User: What is the target, and where does the binder sit?

Reply: The target is protease synthase and sporulation protein PAI 2. A helical minibinder of 73 residues lies across a largely hydrophobic site formed by helices, strands and loops, with polar groups around its edge. All structures and binding effects described here come from computational prediction, not laboratory measurement.

User: The target sequence is: MYNLSYFKENNADVVIDFMKQHSFAMLIGVDENNKPVATQVPLLLKQRDGDIILQGHIMKQTDHHKAFEKNKNALVVFSGAHTYVSASLYTNQQQASTWNYMSVHAKGELFFLDDEQLLNMLNELTSHYENNEASPALYKHLPEDYVRRLSKAIIAFEIKVDSLENVFKLSQNRDEKSFDNIVNNLQSGDAEQKAVAEEMQKRKDEIFHK

The starting binder, our first parent sequence, is: GRRERIRREARELLRSFGVSEEDADIMVEALDIALERANSPEQKAGFIAFMVLAIQDNPELSEAMRRFLERNL

Computed backbone of the complex, before any changes:
């Protein structure tokens, strides 16, 4: 991961909130032939005794299920908004154009959970993502025999995060005039460009006016 | 009949995405429960949404299954 101090978010709460906002994340493992496997999964983030815990579920007999049976090393990638930034926006335009982006990498060992833990997690997951007590898709509103039967085709997992790294590359290394030019340009762009501008603007005083 | 056709077509769909024979049987049995229990549009939507959520790590299968269930459930 790109590792320059001025692109590192040092506030753990900001990093955790970012992970919660991008909780449909890329789960990456290594198969028995040392080849990567990857899938996106909805994750629940928990904090337990100062540890970050990621919980999810996968289908049995998939390439990623088989990979994690043999190798428990997991990488989870949480990705935010990103955009190209033209050097024409700098006060000194003889510098390289770049990309602004936000990413969090969580590493740890993946452990499979039992059927009771799976059912509890599905209840929590539907509650979280439906965010509507009246939703017919809530675990509590579905027949137990349906949920129990379908659950036999899937398996729950937990990752205890032992390494958490981030990049919030948001032009923090530029002068304030260039920074303002970039924000103003991105604010007139598409939804993703506006999202990057918003993240830049939140940090402007911290970067320049402490 | 209709239920037998739906079961066969669901199994074929699941197998075409590489779902194991054992797991395809499990999912077809869950579909049978949904066919017996879904009595309203809201219940049908709930069954479909939960099955799609359960297999969301296979997004092409989950979308194909959503469309199949919407036509048949």
């Amino acid at each position: 991961m790109y590792n320059l101090s001025y692109f590192k978010e040092n506030n753990a709460d900001v990093v955790i909130d970012f992970m919660k906002q991008h909780s449909f994340a890329m789960l990456i493992g290594v198969d028995e032939n040392n080849k990567p496997v990857a899938t996106q999964v909805p994750l629940l983030l928990k904090q337990r005794d100062g540890d970050i815990i990621l919980q999810g579920h996968i289908m049995k007999q998939t390439d990623h299920h088989k990979a994690f049976e043999k190798n428990k090393n997991a990488l989870v990638v949480f990705s935010g908004a990103h955009t190209y930034v033209s050097a024409s926006l700098y006060t000194n335009q003889q510098q390289a154009s770049t990309w602004n982006y936000m990413s969090v990498h969580a590493k740890g060992e993946l452990f499979f959970l039992d059927d009771e833990q799976l059912l509890n997690m599905l209840n929590e997951l539907t509650s979280h993502y439906e965010n509507n007590e009246a939703s017919p898709a809530l675990y509590k509103h579905l027949p137990e025999d349906y949920v129990r039967r379908l659950s036999k085709a899937i398996i729950a997992f937990e990752i205890k995060v032992d390494s958490l790294e981030n990049v919030f590359k948001l032009s923090q290394n530029r002068d304030e005039k260039s920074f303002d030019n970039i924000v103003n340009n991105l604010q007139s762009g598409d939804a993703e460009q506006k999202a990057v501008a918003e993240e830049m603007q939140k940090r402007k005083d911290e970067i320049f006016h402490k | 009949g209709r239920r037998e056709r739906i079961r066969r077509e669901a199994r074929e769909l699941l197998r075409s995405f590489g779902v194991s024979e054992e797991d395809a049987d499990i999912m077809v049995e869950a579909l049978d429960i949904a066919l017996e229990r879904a009595n309203s549009p809201e219940q049908k939507a709930g069954f479909i949404a939960f099955m799609v959520l359960a297999i969301q790590d296979n997004p092409e299968l989950s979308e194909a299954m959503r469309r199949f269930l919407e036509r048949n459930l």

Every edit is to the binder. In which direction does p.Ile33Lys move binding?

Reply: Downward: predicted binding deteriorates sharply. Ile33, in the binder's second helix, rests against target Asp145 and Tyr146, and with lysine no reliable pose emerges. Lysine could in principle pair with that aspartate, but losing hydrophobic cover over the tyrosine probably matters more.

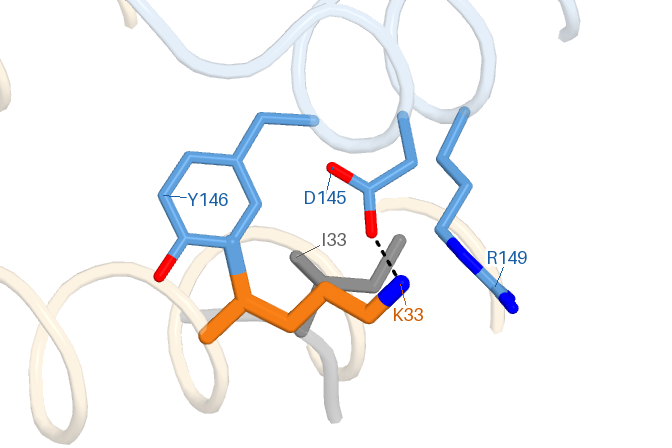
The p.Ile33Lys edit, with the old side chain gray, the new one orange, and target Asp145, Tyr146 and Arg149 blue. Here and below, any dashes link polar atoms that lie close in one sampled model; the text counts only contacts that most of the models share.

User: Is p.Met27Arg + p.Glu29Arg + p.Asn58Lys bad news for binding?

Reply: Yes, very bad news in the prediction, which cannot place the binder confidently. In the parent sequence, Met27 contacts target Leu150 and Ala153, Glu29 forms a salt bridge with target Arg149, and Asn58 grazes target Met59. Burying one charge and turning an attraction into a repulsion could both contribute.

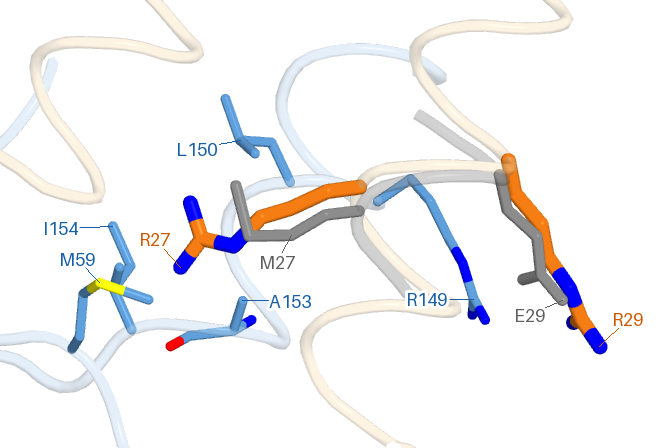
The p.Met27Arg + p.Glu29Arg edits overlaid on the parent pose, near target Arg149, Leu150 and Ala153.

User: True or false: p.Ser20Tyr + p.Phe50Glu + p.Asn58Asp costs the binder some binding.

Reply: True, much of the predicted binding is lost, along with any dependable pose. Binder Ser20 and Asn58 only brush the target, but Phe50, in the third helix, nestles among target Leu122, Leu142, Tyr146, Val147 and Leu150. A carboxylate in that greasy pocket is the likeliest problem.

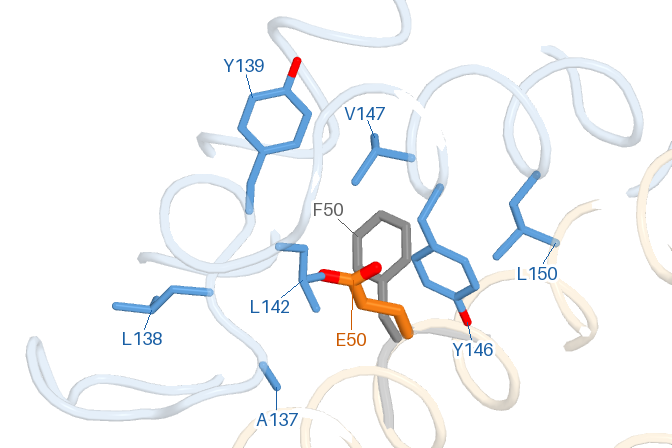
The p.Phe50Glu edit overlaid on the parent pose, near target Leu142, Tyr146, Val147 and Leu150.

User: Does binding rise after p.Pro59Val?

Reply: Yes, predicted binding rises, and this variant becomes the parent sequence. Neither residue touches the target steadily from this position in the fourth helix. Elsewhere, binder Val19 gains contact with target Met59, while binder Met27 leaves target Ala153. Removing proline may relax the backbone, but the contacts offer no clear explanation.

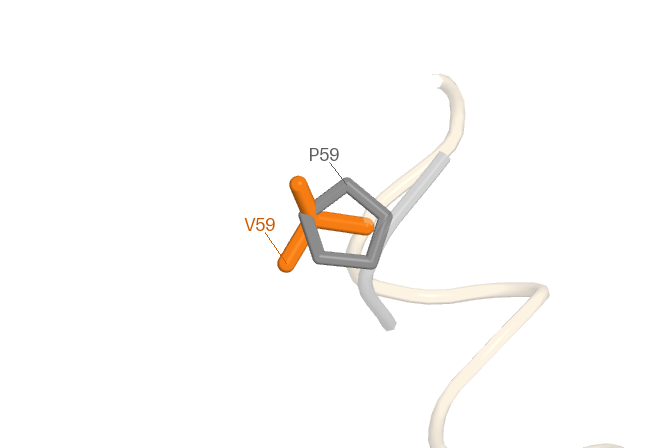
The p.Pro59Val edit, with no target residue close enough to draw.

User: What does p.Ile26Val + p.Phe50Asn + p.Gln56Leu do to complex formation?

Reply: Complex formation is predicted to be strongly disfavoured. Before the edits, binder Ile26 lies against target Arg149 and Lys152, and binder Gln56 against target Pro42; afterwards, no convincing arrangement appears. A small, polar asparagine probably cannot fill the pocket occupied by binder Phe50, though the other edits may share the blame.

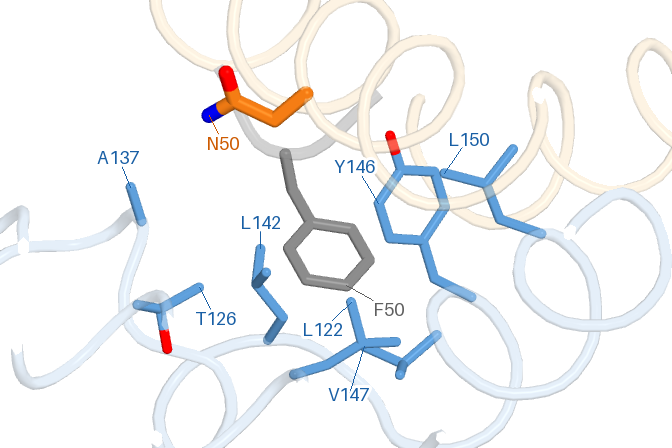
The p.Phe50Asn edit overlaid on the parent pose, near target Leu122, Thr126, Tyr146 and Leu150.

User: Would you expect p.Ala30Arg + p.Phe47Gln + p.Asp57Asn to loosen the binder's hold?

Reply: Yes, the modelled hold loosens greatly, leaving the pose uncertain. In the parent sequence, Ala30 and Phe47 flank target Tyr146, while loop residue Asp57 hydrogen-bonds to target His64 and the backbone of target Met59. Crowding, lost hydrophobic contact and a weaker hydrogen-bond acceptor are all plausible causes.

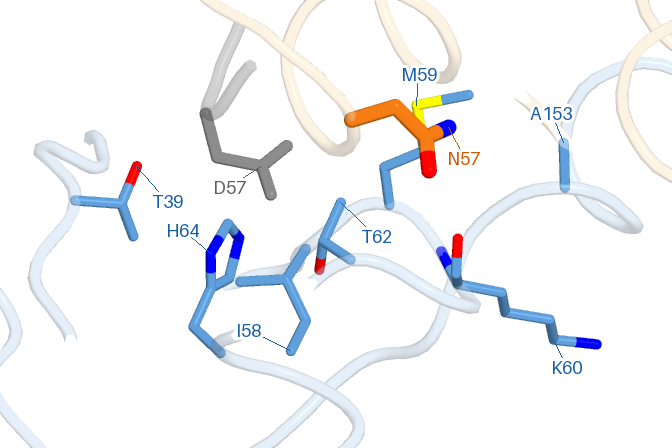
The p.Asp57Asn edit overlaid on the parent pose, near target Thr39, Met59 and His64.

User: Which way does binding go with p.Met51Tyr + p.Asp57His + p.Leu61Ile?

Reply: Steeply downward, according to the prediction, and no trustworthy pose remains. Binder Met51 ordinarily meets target Tyr146 and Leu150, and binder Leu61 meets target Met59. Histidine may fail to reproduce the hydrogen bonds of binder Asp57, but its effect is not isolated here.

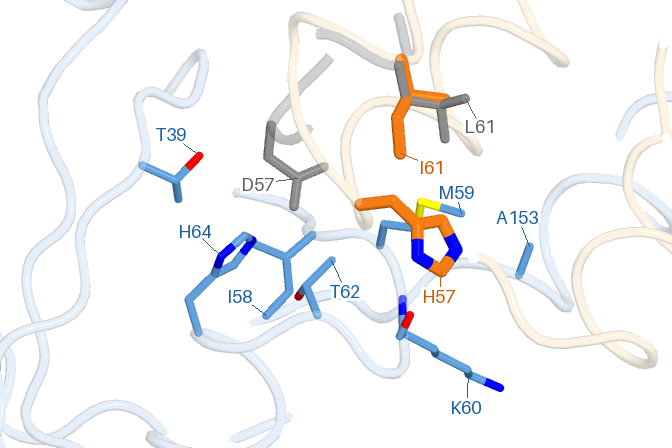
The p.Asp57His + p.Leu61Ile edits overlaid on the parent pose, near target Thr39, Met59 and His64.

User: Does p.Ala30Trp + p.Gly46Phe + p.Phe47Val spell bad news for binding?

Reply: Yes, predicted binding is far worse, with no settled placement. Binder Ala30 fits against target Tyr146, Arg149 and Leu150, and binder Gly46 skims target Pro136, Ala137 and Leu142. Large rings may overcrowd both spots, while valine probably lacks the reach of binder Phe47.

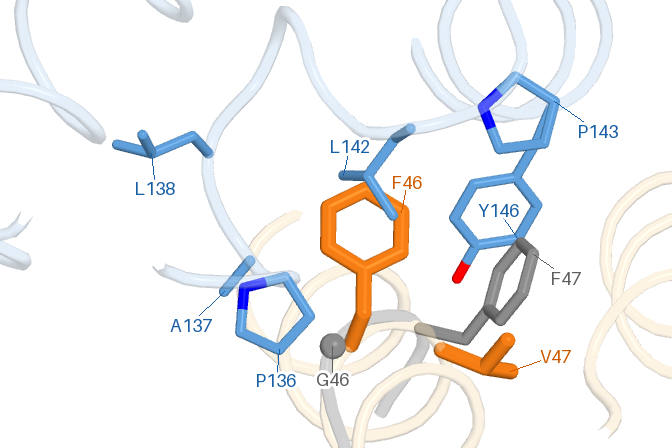
The p.Gly46Phe + p.Phe47Val edits overlaid on the parent pose, near target Pro136, Ala137, Leu142 and Tyr146.

User: True or false: p.Ala34Val sacrifices some binding.

Reply: True, and the predicted loss is large. Like alanine, valine touches target Tyr146 from the second helix. Binder Phe50 and Val59 gain contacts with target Tyr139 and Phe24 respectively, while binder Leu61 leaves target Met59. These changes do not obviously explain the loss; a branched side chain may strain the helix or shift its seating.

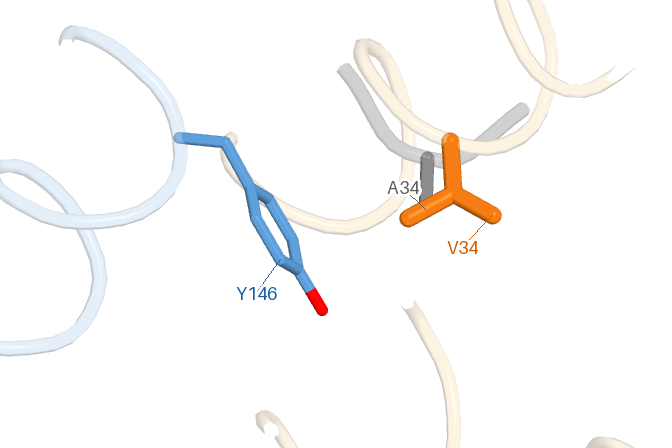
The p.Ala34Val edit beside target Tyr146.

User: Determine whether binding rises after p.Asp23Asn + p.Met51Phe + p.Ala54Val.

Reply: Yes, it is predicted to rise, and all three edits enter the parent sequence. Where binder Asp23 hardly engages, Asn23 hydrogen-bonds to the backbone of target Lys60 and touches target Ala153. Nearby, binder Ser20 and Glu22 gain hydrogen bonds to target Gln61.

In the binder's third helix, Phe51 keeps target Leu150 but loses Tyr146. Binder Val54 retains the backbone bond to target His57 and may fill the space by target Leu150 and Ile154 better. No single edit can take the credit.

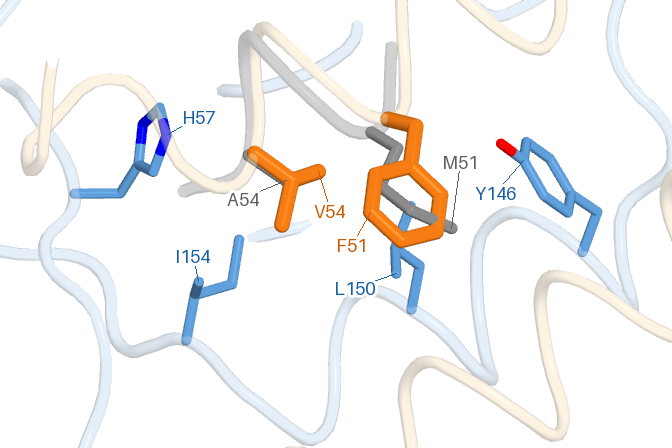
The p.Ala54Val + p.Met51Phe edits with target His57, Tyr146, Leu150 and Ile154.

User: Predict how p.Phe17His + p.Met27Leu + p.Gln56Ala affects complex formation.

Reply: Complex formation is predicted to be favoured, so these edits are carried forward. Binder position 17, in the first helix, has no lasting target contact either way. Binder Leu27 keeps target Ala153 but gives up Met59 and Leu150, and binder Ala56 keeps target Pro42 but gives up Phe24. Binder Phe51 now reaches target Tyr146, perhaps reflecting better seating, though the contacts explain the gain poorly.

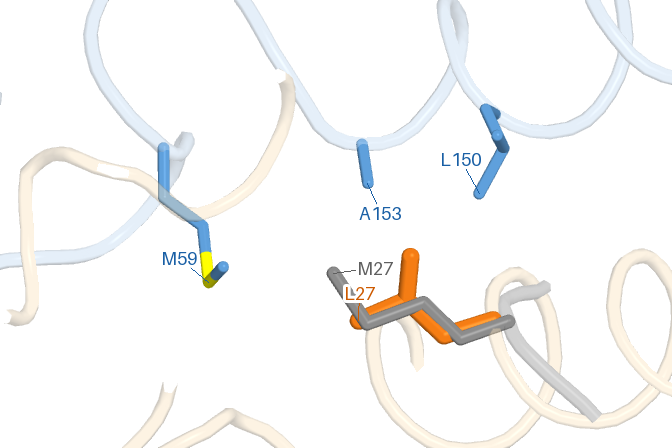
The p.Met27Leu edit with target Met59, Leu150 and Ala153.

User: Would p.Ser20Tyr + p.Ala30Val + p.Ala49Leu loosen the hold?

Reply: Yes, the computed hold loosens greatly. Binder Tyr20 loses serine's hydrogen bond to target Gln61, and binder Glu22 loses its own. Binder Leu49 reaches target Ala137, and binder Val30 keeps alanine's neighbours, yet binder Ala34 and Phe51 both lose target Tyr146. Extra bulk at position 30 may wedge the surfaces apart.

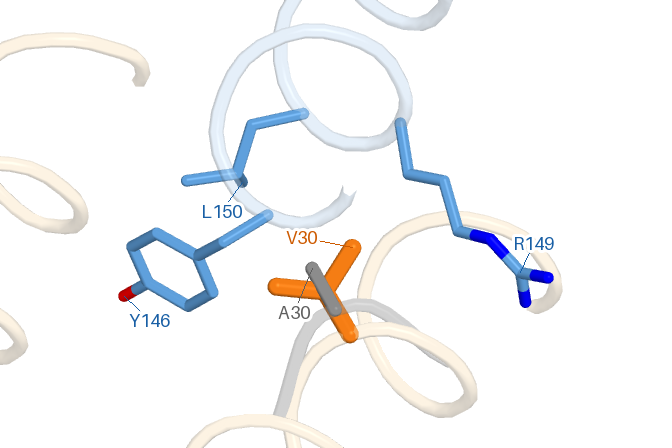
The p.Ala30Val edit with target Tyr146, Arg149 and Leu150.

User: What is the direction of any binding change for p.Phe47Tyr + p.Phe50Gln + p.Asp57Met?

Reply: Downward: modelled binding deteriorates. Binder Tyr47 loses contact with target Tyr146. Binder Gln50 hydrogen-bonds to that tyrosine but no longer reaches target Val147 or Leu150. Binder Met57 touches target His57 and makes none of aspartate's hydrogen bonds. The new contacts apparently cannot repay these losses.

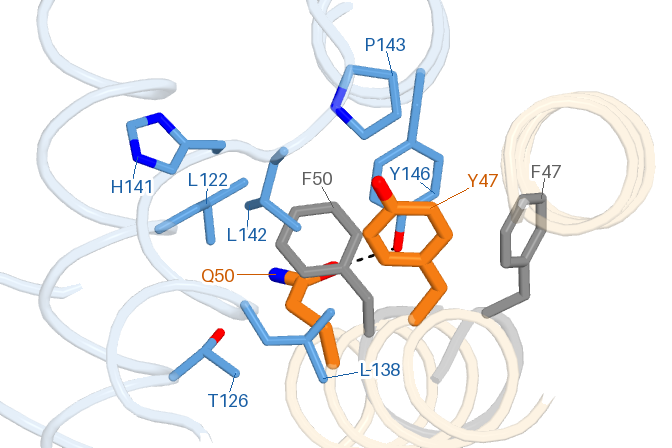
The p.Phe50Gln + p.Phe47Tyr edits with target Thr126, Leu142, Pro143 and Tyr146.

User: Is p.Glu22Asn + p.Asn23Leu + p.Phe51Tyr bad news for the binder?

Reply: No, neither good nor bad: predicted binding is about the same, and the parent sequence stays. Binder Asn22 and Leu23 forfeit hydrogen bonds to target Gln61 and Lys60, but the leucine lies against both residues, which may compensate. Binder Tyr51 preserves the ring's contacts with target Tyr146 and Leu150.

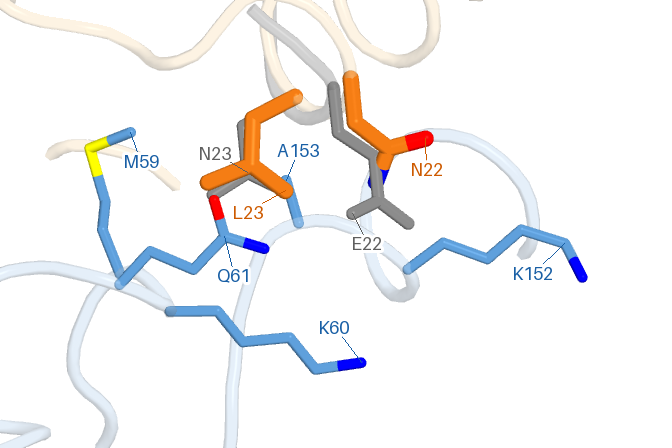
The p.Asn23Leu + p.Glu22Asn edits with target Lys60, Gln61 and Ala153.

User: True or false: p.Asp57Tyr costs some binding.

Reply: True, the prediction shows a loss. Tyrosine keeps the backbone hydrogen bond to target Thr39 and still touches target Met59, but the bonds to target His64 and the Met59 backbone disappear. This lone edit suggests that the site prefers a compact hydrogen-bond acceptor to a large ring.

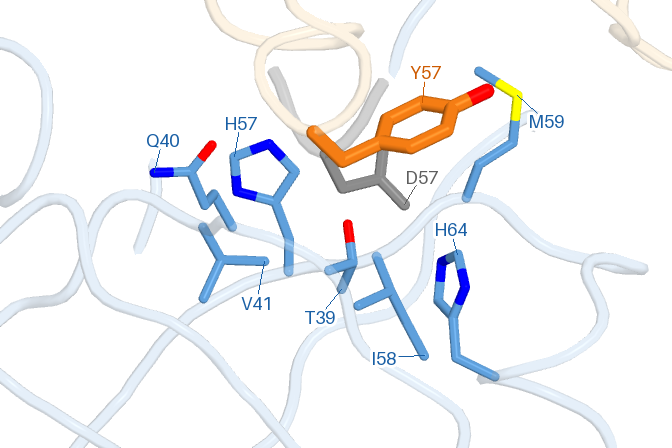
The p.Asp57Tyr edit with target Thr39, Met59 and His64.

User: Does binding rise with p.Ile33His + p.Arg37Leu + p.Phe50Val?

Reply: No, it is expected to fall. Binder His33 adds a hydrogen bond to target Asp145, but binder Leu37 loses arginine's salt bridge to it. Binder Val50 reaches only target Leu142, probably leaving the pocket underfilled. The bridge between binder Glu29 and target Arg149 also disappears.

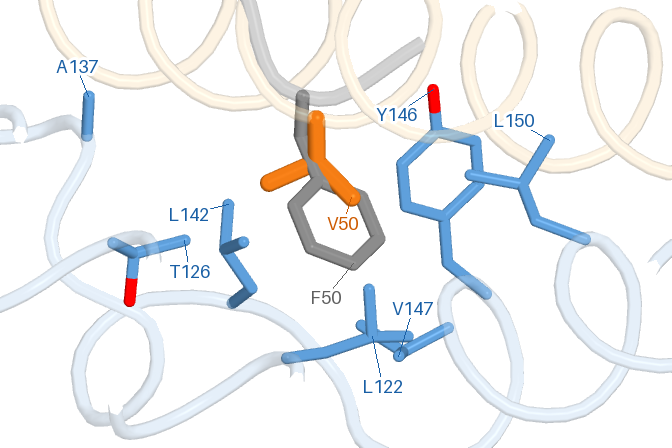
The p.Phe50Val edit with target Thr126, Leu142, Tyr146 and Leu150.

User: How does complex formation respond to p.Phe47Met?

Reply: It is predicted to be essentially unaffected, and the parent sequence keeps phenylalanine. Methionine loses target Leu142 but retains target Pro143 and Tyr146, including the backbone hydrogen bond. A long hydrophobic side chain seems sufficient here, even without a ring.

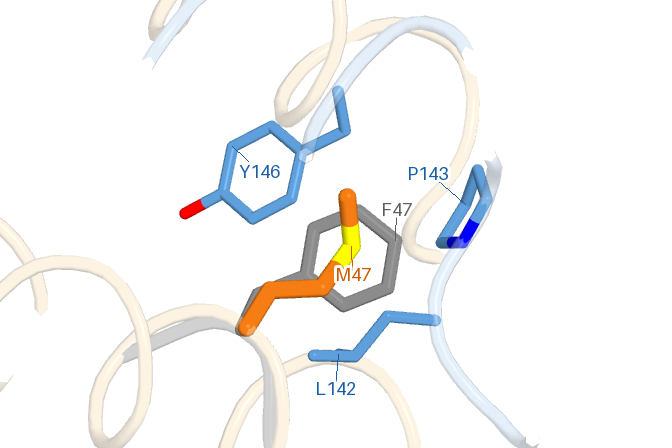
The p.Phe47Met edit with target Leu142, Pro143 and Tyr146.

User: Would you expect p.Ala30Ile + p.Arg37Glu + p.Asp57Glu to loosen the hold?

Reply: Yes, the predicted hold is far looser. Binder Ile30 keeps alanine's contacts but may crowd them, and binder Glu37 replaces the salt bridge to target Asp145 with a like charge. Binder Glu57 still hydrogen-bonds to target Thr39, Met59 and His64, although its extra length could displace the loop. Binder Ser20 and Glu22 also lose their bonds to target Gln61.

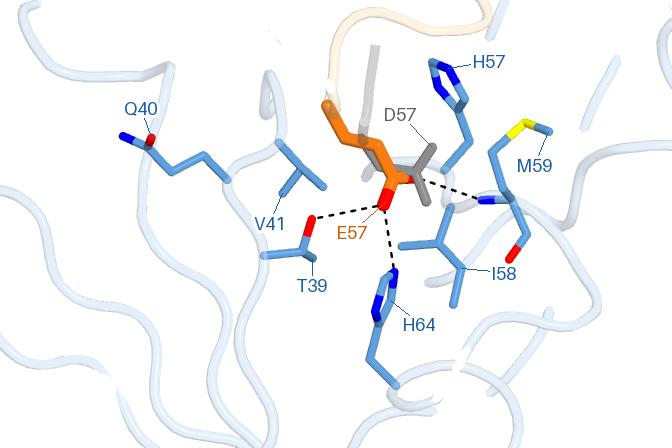
The p.Asp57Glu edit with target Thr39, Met59 and His64.

User: Which design is best overall?

Reply: The one carrying p.Phe17His + p.Asp23Asn + p.Met27Leu + p.Met51Phe + p.Ala54Val + p.Gln56Ala + p.Pro59Val. It is predicted to bind far better than the starting binder, with a confidently modelled interface.

Its sequence is: GRRERIRREARELLRSHGVSEENADILVEALDIALERANSPEQKAGFIAFFVLVIADNVELSEAMRRFLERNL

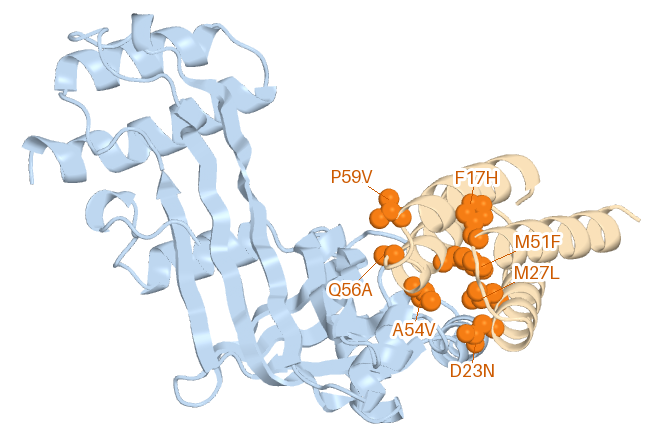
The whole final complex, with the target pale blue, the binder pale orange, and side chains that differ from the start as orange spheres.

User: What does this target want from a binder?

Reply: The predictions favour hydrophobic cover around target Tyr146 and Leu150. On the binder, that means phenylalanine at 50, isoleucine at 33, phenylalanine or methionine at 47, and small alanines at 30 and 34. An aromatic ring at 51 and valine at 54 also fit, though their benefit is seen only in combination.

Around that core, they favour binder Asp57 bonding to target Met59 and His64, binder Glu29 and Arg37 pairing with target Arg149 and Asp145, and either polar or packing contacts with target Lys60 and Gln61.

They argue against enlarging binder positions 30 or 34, putting lysine at 33, making 50 small or polar, replacing Asp57, reversing the salt-bridge charges, or restoring proline at 59. The warnings for 33, 34, 57 and 59 each have support from a single edit, while the rest are inferred from combined edits.